The target was a bacterial guanylate kinase.

Target sequence: MKNFFIISGSSGSGKTTLLELLSRDLNMDISVSCTTRNKRKYEIDGVHYSFISEKKFQDMINENKFLEYENVHGDLYGTPLDSLKGYLEENKSLFLELDVKGALSLKKIYPSNTISIFLSPPNLDELRKRLVNRSTESEQEIEKRLSRFEQEDNLKKEFDYTLINDNFETTFEVLKKMIISFKEKD

Starting binder: RRLLSADAERLLEFLARFLRRSMRGGASDEEVDAFRDAAQRGGADSDAVFRFFHRFLRRHYADRARRR

Structure prediction before any mutation:
């Protein structure tokens, strides 16, 4: 039984949208991370994030309770391991949007229960065009994003599947069929 | 006003079809047409279409997410 479906790769609103639509069609949850930043008015604890104190977050670090965590502009974000155990015990499936390092970590912990999927743009030239055309970001910021992508792209061979994300509808249908096939084998 | 690229137009039509067929929170035809019109007026690329779609989803599904 495959419980954890990880989606990684270069991201924009397309990957988040893809997971939201798949979650609805397949009736699957999406993983909720912990964070130390303050909740915004429109956010709901346990839905958008699990909002916890810095002290609680640090305690969980010291107790090795995170799959992965990172500091983003002074706020901490992490994926709690305990949130994953319930899905194994109840034989349920879960989507996780993780960076490459988080994906490899989860696959190492639960190799037989995890499917890792890397979404790749058709090529680097197309990615550069999309970043230049859609954004007012500086040339320096765009180069940082391209450099990060190249580092992650070198690790895509460690993933169970790599999908070329050229057409949103095609990617959605391929993923939907793939996930259904894994669930029906059991 | 800018016209959508061919890729953005295909994305828009897929998302509009998805909104209509969503069983537990499907948007009305009027709401889908409003989404389509806003995306066509405001955006030229797929990223703009995604931004309008996410705004539309939050408006129409935020309350349902809290209940589920």
């Amino acid at each position: 039984m495959k419980n954890f479906f990880i989606i990684s790769g270069s991201s924009g609103s397309g990957k988040t949208t893809l997971l939201e639509l798949l979650s609805r069609d397949l009736n699957m949850d999406i993983s909720v991370s912990c964070t130390t930043r303050n909740k915004r008015k429109y956010e709901i604890d346990g839905v958008h994030y699990s909002f916890i104190s810095e002290k609680k977050f640090q305690d969980m670090i010291n107790e090795n309770k995170f799959l992965e965590y990172e500091n983003v502009h002074g706020d901490l974000y992490g994926t709690p391991l305990d949130s994953l155990k319930g899905y194994l015990e109840e034989n349920k499936s879960l989507f996780l949007e993780l960076d490459v390092k988080g994906a490899l970590s989860l696959k190492k912990i639960y190799p037989s229960n995890t499917i890792s999927i890397f979404l790749s743009p058709p090529n680097l030239d197309e990615l550069r065009k999309r970043l230049v055309n859609r954004s007012t970001e500086s040339e320096q910021e765009i180069e940082k994003r391209l450099s990060r992508f190249e580092q992650e792209d070198n690790l895509k061979k460690e993933f169970d599947y790599t999908l070329i994300n050229d057409n949103f509808e095609t990617t959605f249908e391929v993923l939907k069929k793939m996930i259904i096939s894994f669930k029906e084998k059991d | 006003r800018r016209l959508l690229s061919a890729d953005a137009e295909r994305l828009l039509e897929f998302l509009a079809r998805f909104l209509r067929r969503s069983m537990r929170g499907g948007a009305s035809d009027e709401e889908v047409d409003a989404f389509r019109d806003a995306a066509q007026r405001g955006g030229a690329d797929s990223d703009a279409v995604f931004r309008f779609f996410h705004r539309f989803l939050r408006r129409h599904y935020a309350d349902r997410a809290r209940r589920r």

All structures and outcomes here are model predictions, and none has been tested at the bench.

## Mutant 1: His54Leu

The His54Leu mutation was predicted to compromise affinity relative to the starting binder, our first reference. In the binder's third helix, His54 had packed against the target's Thr17 and hydrogen-bonded to it. Leucine cannot make that bond, which may have mattered, although the mutant gave no reliable pose to inspect.

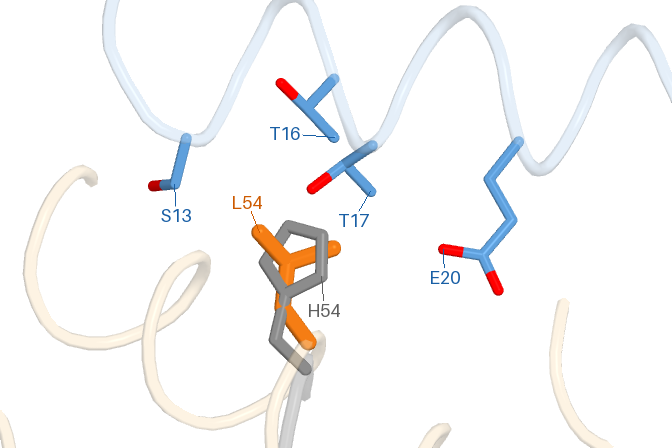
His54Leu laid onto the reference pose near target Ser13, Thr16, Thr17 and Glu20, with the old side chain gray, the new one orange and target residues blue. Throughout, dashed lines are the polar contacts of just the one model drawn; the text goes by what most predictions agree on, which may be fewer bonds.

## Mutant 2: Phe50Arg and His54Leu

Set against the reference, Phe50Arg with His54Leu also came out worse in the prediction. Phe50, one helical turn from His54, had rested on the target's Ser13, Gly14, Thr17 and Phe168. With two neighboring contacts changed and no trustworthy pose, we could not apportion the loss. The starting binder remained the reference.

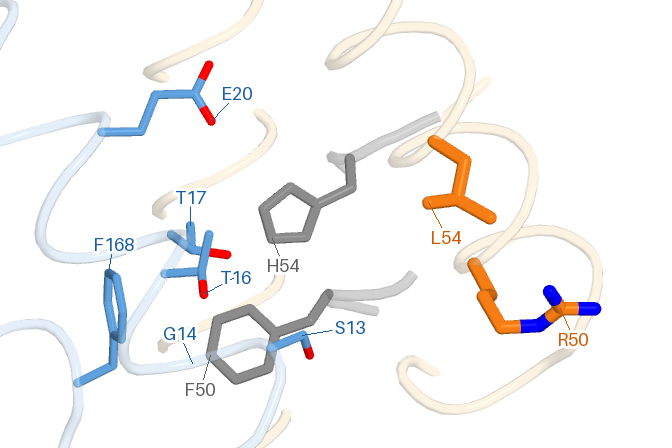
Phe50Arg and His54Leu laid onto the reference pose near target Ser13, Thr17 and Phe168.

## Mutant 3: Phe18Tyr

The Phe18Tyr variant gained predicted affinity and became the reference. In the first helix, Phe18 had packed against target Leu21, Arg24, Asp25 and Phe172. Tyrosine kept the packing on Leu21 and Asp25 and added hydrogen bonds to Asp25 and the Leu21 backbone. These plausibly outweighed the lost contacts, which included a salt bridge from binder Arg21 to target Asp25.

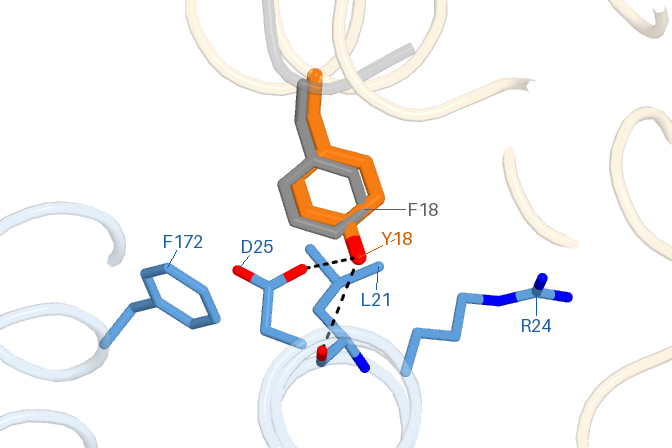
Phe18Tyr with target Leu21, Arg24, Asp25 and Phe172.

## Mutant 4: Tyr61Asp

It would seem that Tyr61Asp left predicted affinity higher, so we carried it forward. In the third helix, tyrosine had simply leaned on the target's Arg24, whereas aspartate formed a salt bridge with it. Binder Leu57 now packed on that arginine too. The charge pairing apparently made up for placing Asp61 near target Glu20, placing binder Arg58 near Arg24, and losing a hydrogen bond from binder His54 to Glu20.

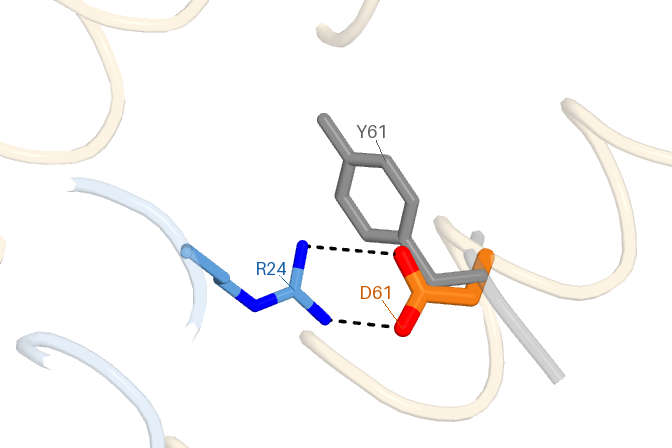
Tyr61Asp with target Arg24.

## Mutant 5: Leu11Glu

The Leu11Glu mutation was predicted to leave affinity about unchanged, and the reference stood. Both side chains packed from the first helix onto the target's Phe168, while binder His54 picked up a contact with target Thr16. Glutamate's methylene groups perhaps supplied all the nonpolar surface this position needed.

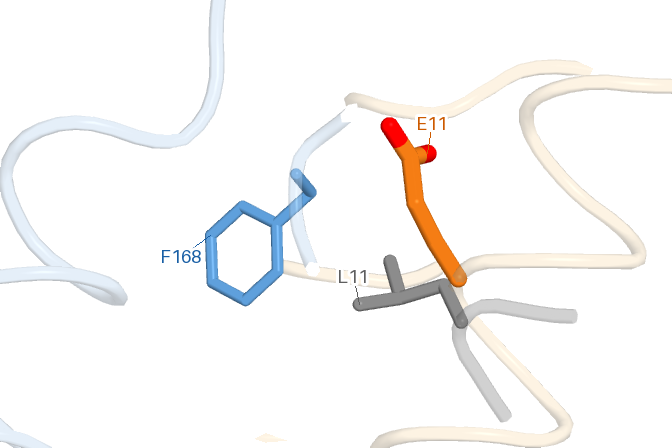
Leu11Glu with target Phe168.

## Mutant 6: Phe50Val and Asp61Asn

Compared with the reference, Phe50Val with Asp61Asn was computed to be far worse. Valine offers much less surface than the ring that had covered target Ser13, Gly14, Thr17 and Phe168, and neutral asparagine cannot form a salt bridge with target Arg24. Either could have hurt, and no dependable pose emerged.

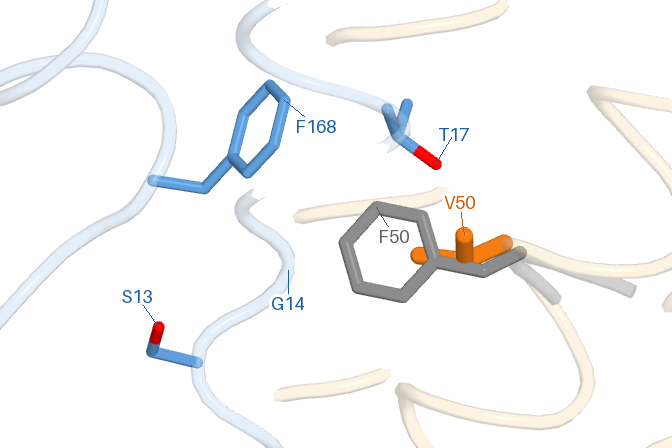
Phe50Val with target Ser13, Gly14, Thr17 and Phe168.

## Mutant 7: Phe50Lys

The Phe50Lys variant lost a great deal of predicted affinity. Here position 50 changed alone, and the binder could no longer be placed with confidence. A flexible, charged chain was presumably a poor substitute for a flat ring lying across the target's Gly14 and Phe168.

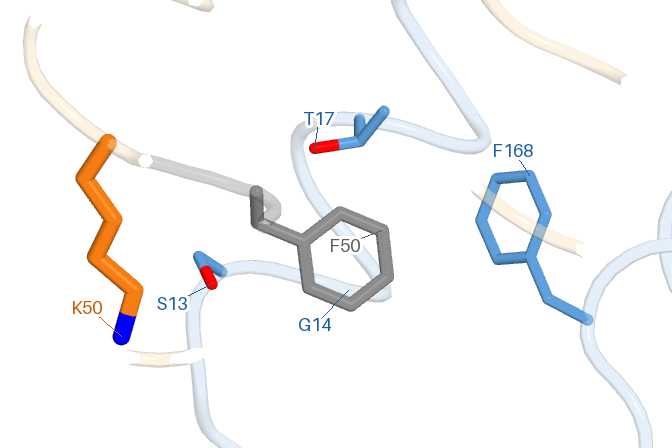
Phe50Lys laid onto the reference pose near target Ser13, Gly14, Thr17 and Phe168.

## Mutant 8: Asp47Gly and Leu57Ala

Together, Asp47Gly and Leu57Ala appeared to leave predicted affinity lower. Asp47 had only grazed the target's Ser13, and glycine made no lasting contact. Leu57 had packed on target Glu20 and Arg24, while alanine merely brushed Arg24. Lost packing could explain the drop, but glycine also tends to loosen a helix, and both mutations lay in the third helix. Restoring the bond from binder His54 to Glu20 did not compensate.

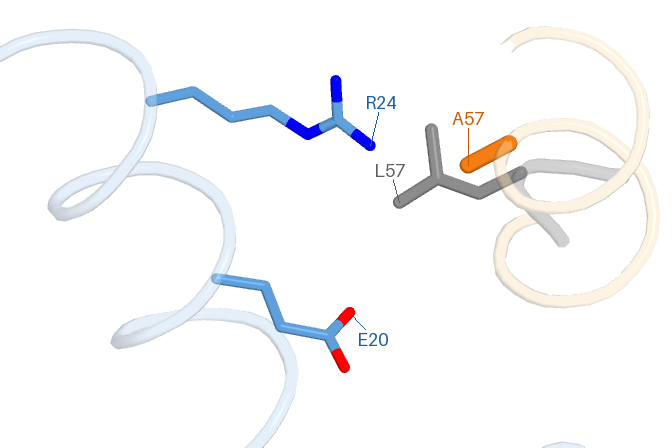
Leu57Ala with target Glu20 and Arg24.

## Mutant 9: Phe14Leu

The Phe14Leu mutation sharply compromised predicted affinity. From the first helix, Phe14 had spanned the target's Phe168, Glu169 and Phe172. The mutant yielded no reliable pose, but the result suggested that hydrophobicity alone was insufficient and that this patch needed the breadth of an aromatic ring.

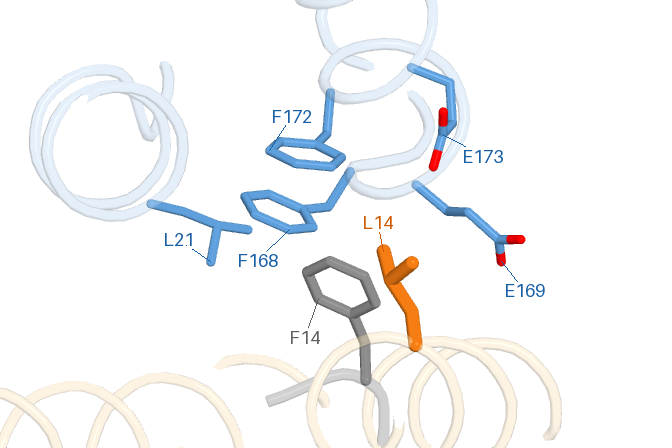
Phe14Leu with target Leu21, Phe168, Glu169, Phe172 and Glu173.

## Mutant 10: Phe50Arg

On its own, Phe50Arg was predicted to be worse than the reference. Arginine still packed on target Gly14 and Thr17 and hydrogen-bonded to Ser13, but it gave up Phe168 and brought positive charge near the target's Arg134. Binder Leu57 also lost touch with target Glu20. The new polar contacts, including one from binder Arg58 to target His48, apparently could not replace the ring's fit.

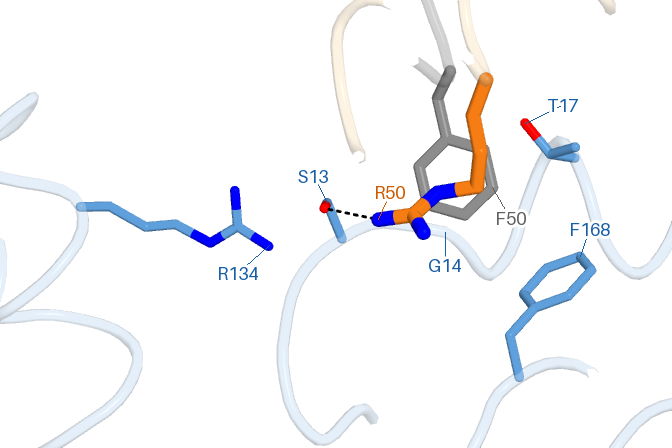
Phe50Arg with target Ser13, Gly14, Thr17, Arg134 and Phe168.

## Mutant 11: Tyr18Trp

The Tyr18Trp variant gained affinity in the model and took over as the reference. Tryptophan gave up the bond to the target's Leu21 backbone, but kept the one to Asp25 and packed on Leu21, Arg24 and Asp25. Binder Phe14 now reached Leu21 as well. The likely advantage was a larger ring that could still donate a hydrogen bond.

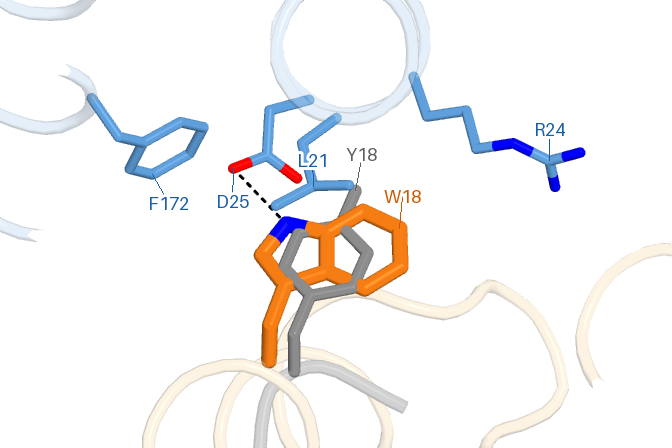
Tyr18Trp with target Leu21, Arg24, Asp25 and Phe172.

## Mutant 12: Gly25Leu and Asp47Glu

It would seem that Gly25Leu with Asp47Glu raised predicted affinity, and both were kept. Binder position 25, in a loop, made no persistent target contact before or after. Asp47 had none in the reference either, but glutamate, one methylene longer, hydrogen-bonded to the target's Ser13. That reach offered a plausible explanation, though neither mutation was tried alone.

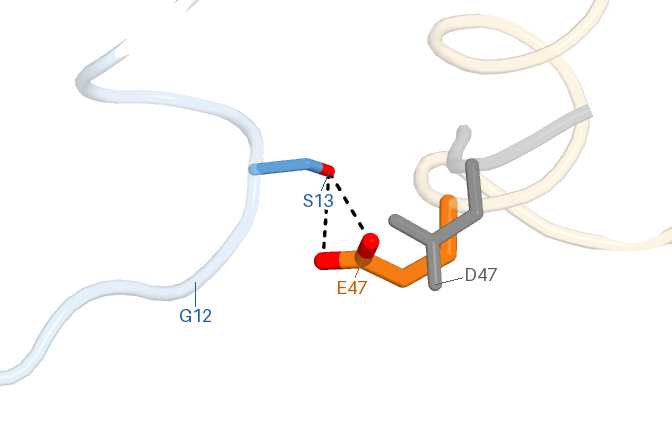
Asp47Glu with target Gly12 and Ser13.

## Mutant 13: Leu11Ile and His54Leu

The Leu11Ile and His54Leu mutations together boosted predicted affinity, giving a new reference. Isoleucine packed on target Phe168 as leucine had. Leu54 traded histidine's contacts with target Thr17 for packing on Thr16, while binder Glu47 and Arg58 gained packing on target Ser13 and His48, respectively.

Recall that His54Leu alone had hurt the starting design. Its effect may have depended on the surrounding mutations, or Leu11Ile may have offset it; the contacts did not settle the matter.

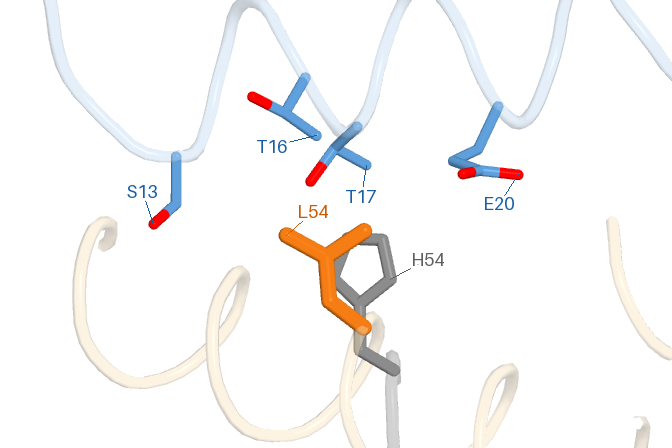
His54Leu with target Ser13, Thr16, Thr17 and Glu20.

## Mutant 14: Phe50Arg and Arg58Ala

Against this reference, Phe50Arg with Arg58Ala came out worse in the prediction. Arg50 packed on target Gly14, Thr17 and Phe168 and bonded to the Gly12 backbone, but both it and binder Glu47 lost contact with Ser13. Further along the third helix, Ala58 touched target Tyr42 and His48 but forfeited arginine's salt bridge with Glu43. Either loss may have outweighed the gains elsewhere, such as a bond from binder Ser22 to target Asp25.

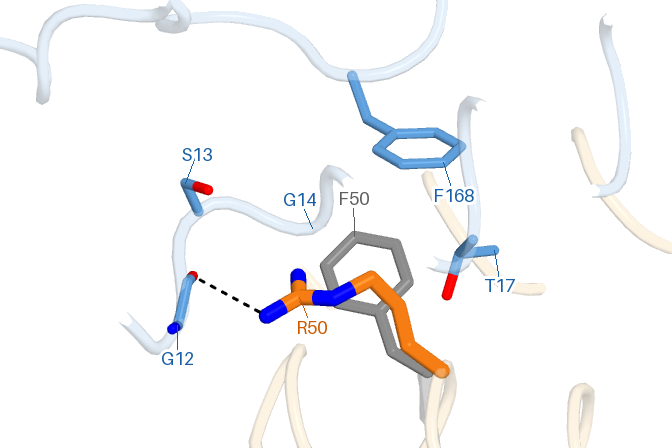
Phe50Arg with target Gly12, Ser13, Gly14, Thr17 and Phe168.

## Mutant 15: Leu15Phe

The Leu15Phe variant suffered a large loss of predicted affinity. In the first helix, leucine had touched only the target's Leu21, and phenylalanine added Thr17 and Phe168. Yet binder Leu57 came off target Glu20, and binder Arg58 stopped packing on target His48. The ring may have crowded the interface, though the contacts did not explain so large a drop.

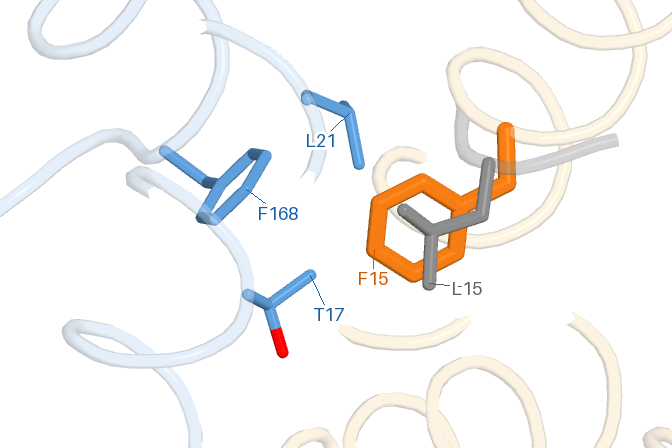
Leu15Phe with target Thr17, Leu21 and Phe168.

## Mutant 16: Phe50Gln and Arg58Tyr

Phe50Gln with Arg58Tyr appeared to leave predicted affinity far lower. Glutamine removed the ring that had lain against the target's Gly14 and Phe168, and tyrosine removed the charge that had paired with target Glu43. No credible pose emerged, and the two effects could not be separated.

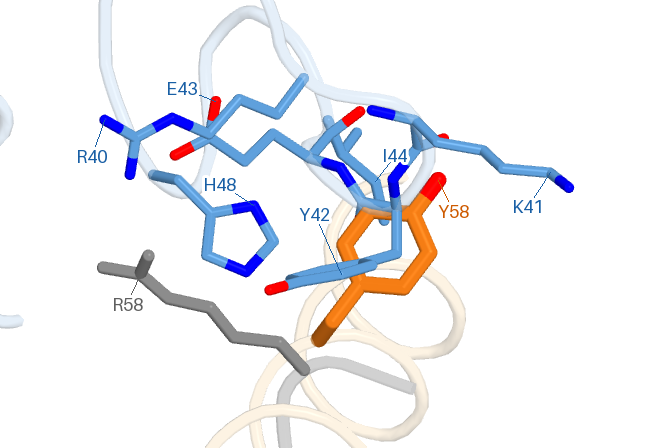
Arg58Tyr laid onto the reference pose near target Tyr42, Glu43, Ile44 and His48.

## Mutant 17: Phe50Trp

The Phe50Trp mutation was predicted to compromise affinity severely, and it too gave no reliable pose. Keeping an aromatic side chain was therefore not enough. Taken with the other substitutions here, this suggested that the space among target Ser13, Gly14, Thr17 and Phe168 suited phenylalanine's particular size and shape.

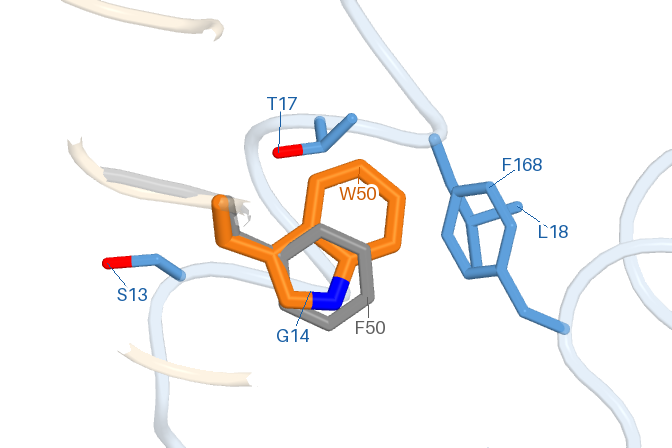
Phe50Trp laid onto the reference pose near target Ser13, Gly14, Thr17, Leu18 and Phe168.

The best design overall was thus mutant 13, carrying Leu11Ile, Phe18Trp, Gly25Leu, Asp47Glu, His54Leu and Tyr61Asp. It was predicted to bind far better than the starting design, with a confidently modelled interface.

Final binder: RRLLSADAERILEFLARWLRRSMRLGASDEEVDAFRDAAQRGGADSEAVFRFFLRFLRRHDADRARRR

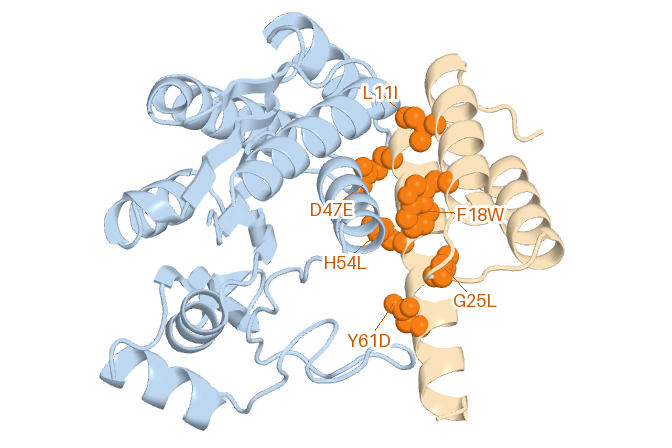
The final complex, with the target pale blue, the binder pale orange and side chains that differ from the start as orange spheres.

So what did this target want from a binder? The predictions favored two phenylalanines at the core: Phe14 against target Phe168 and Phe172, and Phe50 across target Ser13, Gly14, Thr17 and Phe168. At binder position 18, they favored a large aromatic able to hydrogen-bond to target Asp25, with tryptophan ahead of tyrosine. Leucines suited position 15, against target Leu21, and probably position 57, against target Glu20 and Arg24. Position 11 was more tolerant, while the value of leucine at 25 and 54 remained uncertain.

Around that core, the predictions favored complementary charges, most clearly binder Asp61 opposite target Arg24. The best design also paired binder Glu47 with target Ser13 and Arg134, binder Arg58 with target Glu43, and binder Arg17 with target Glu169, though these were not tested individually. The changes to avoid, on these predictions, were replacing Phe50, shrinking Phe14 and adding bulk at position 15, even where a new side chain touched more of the target.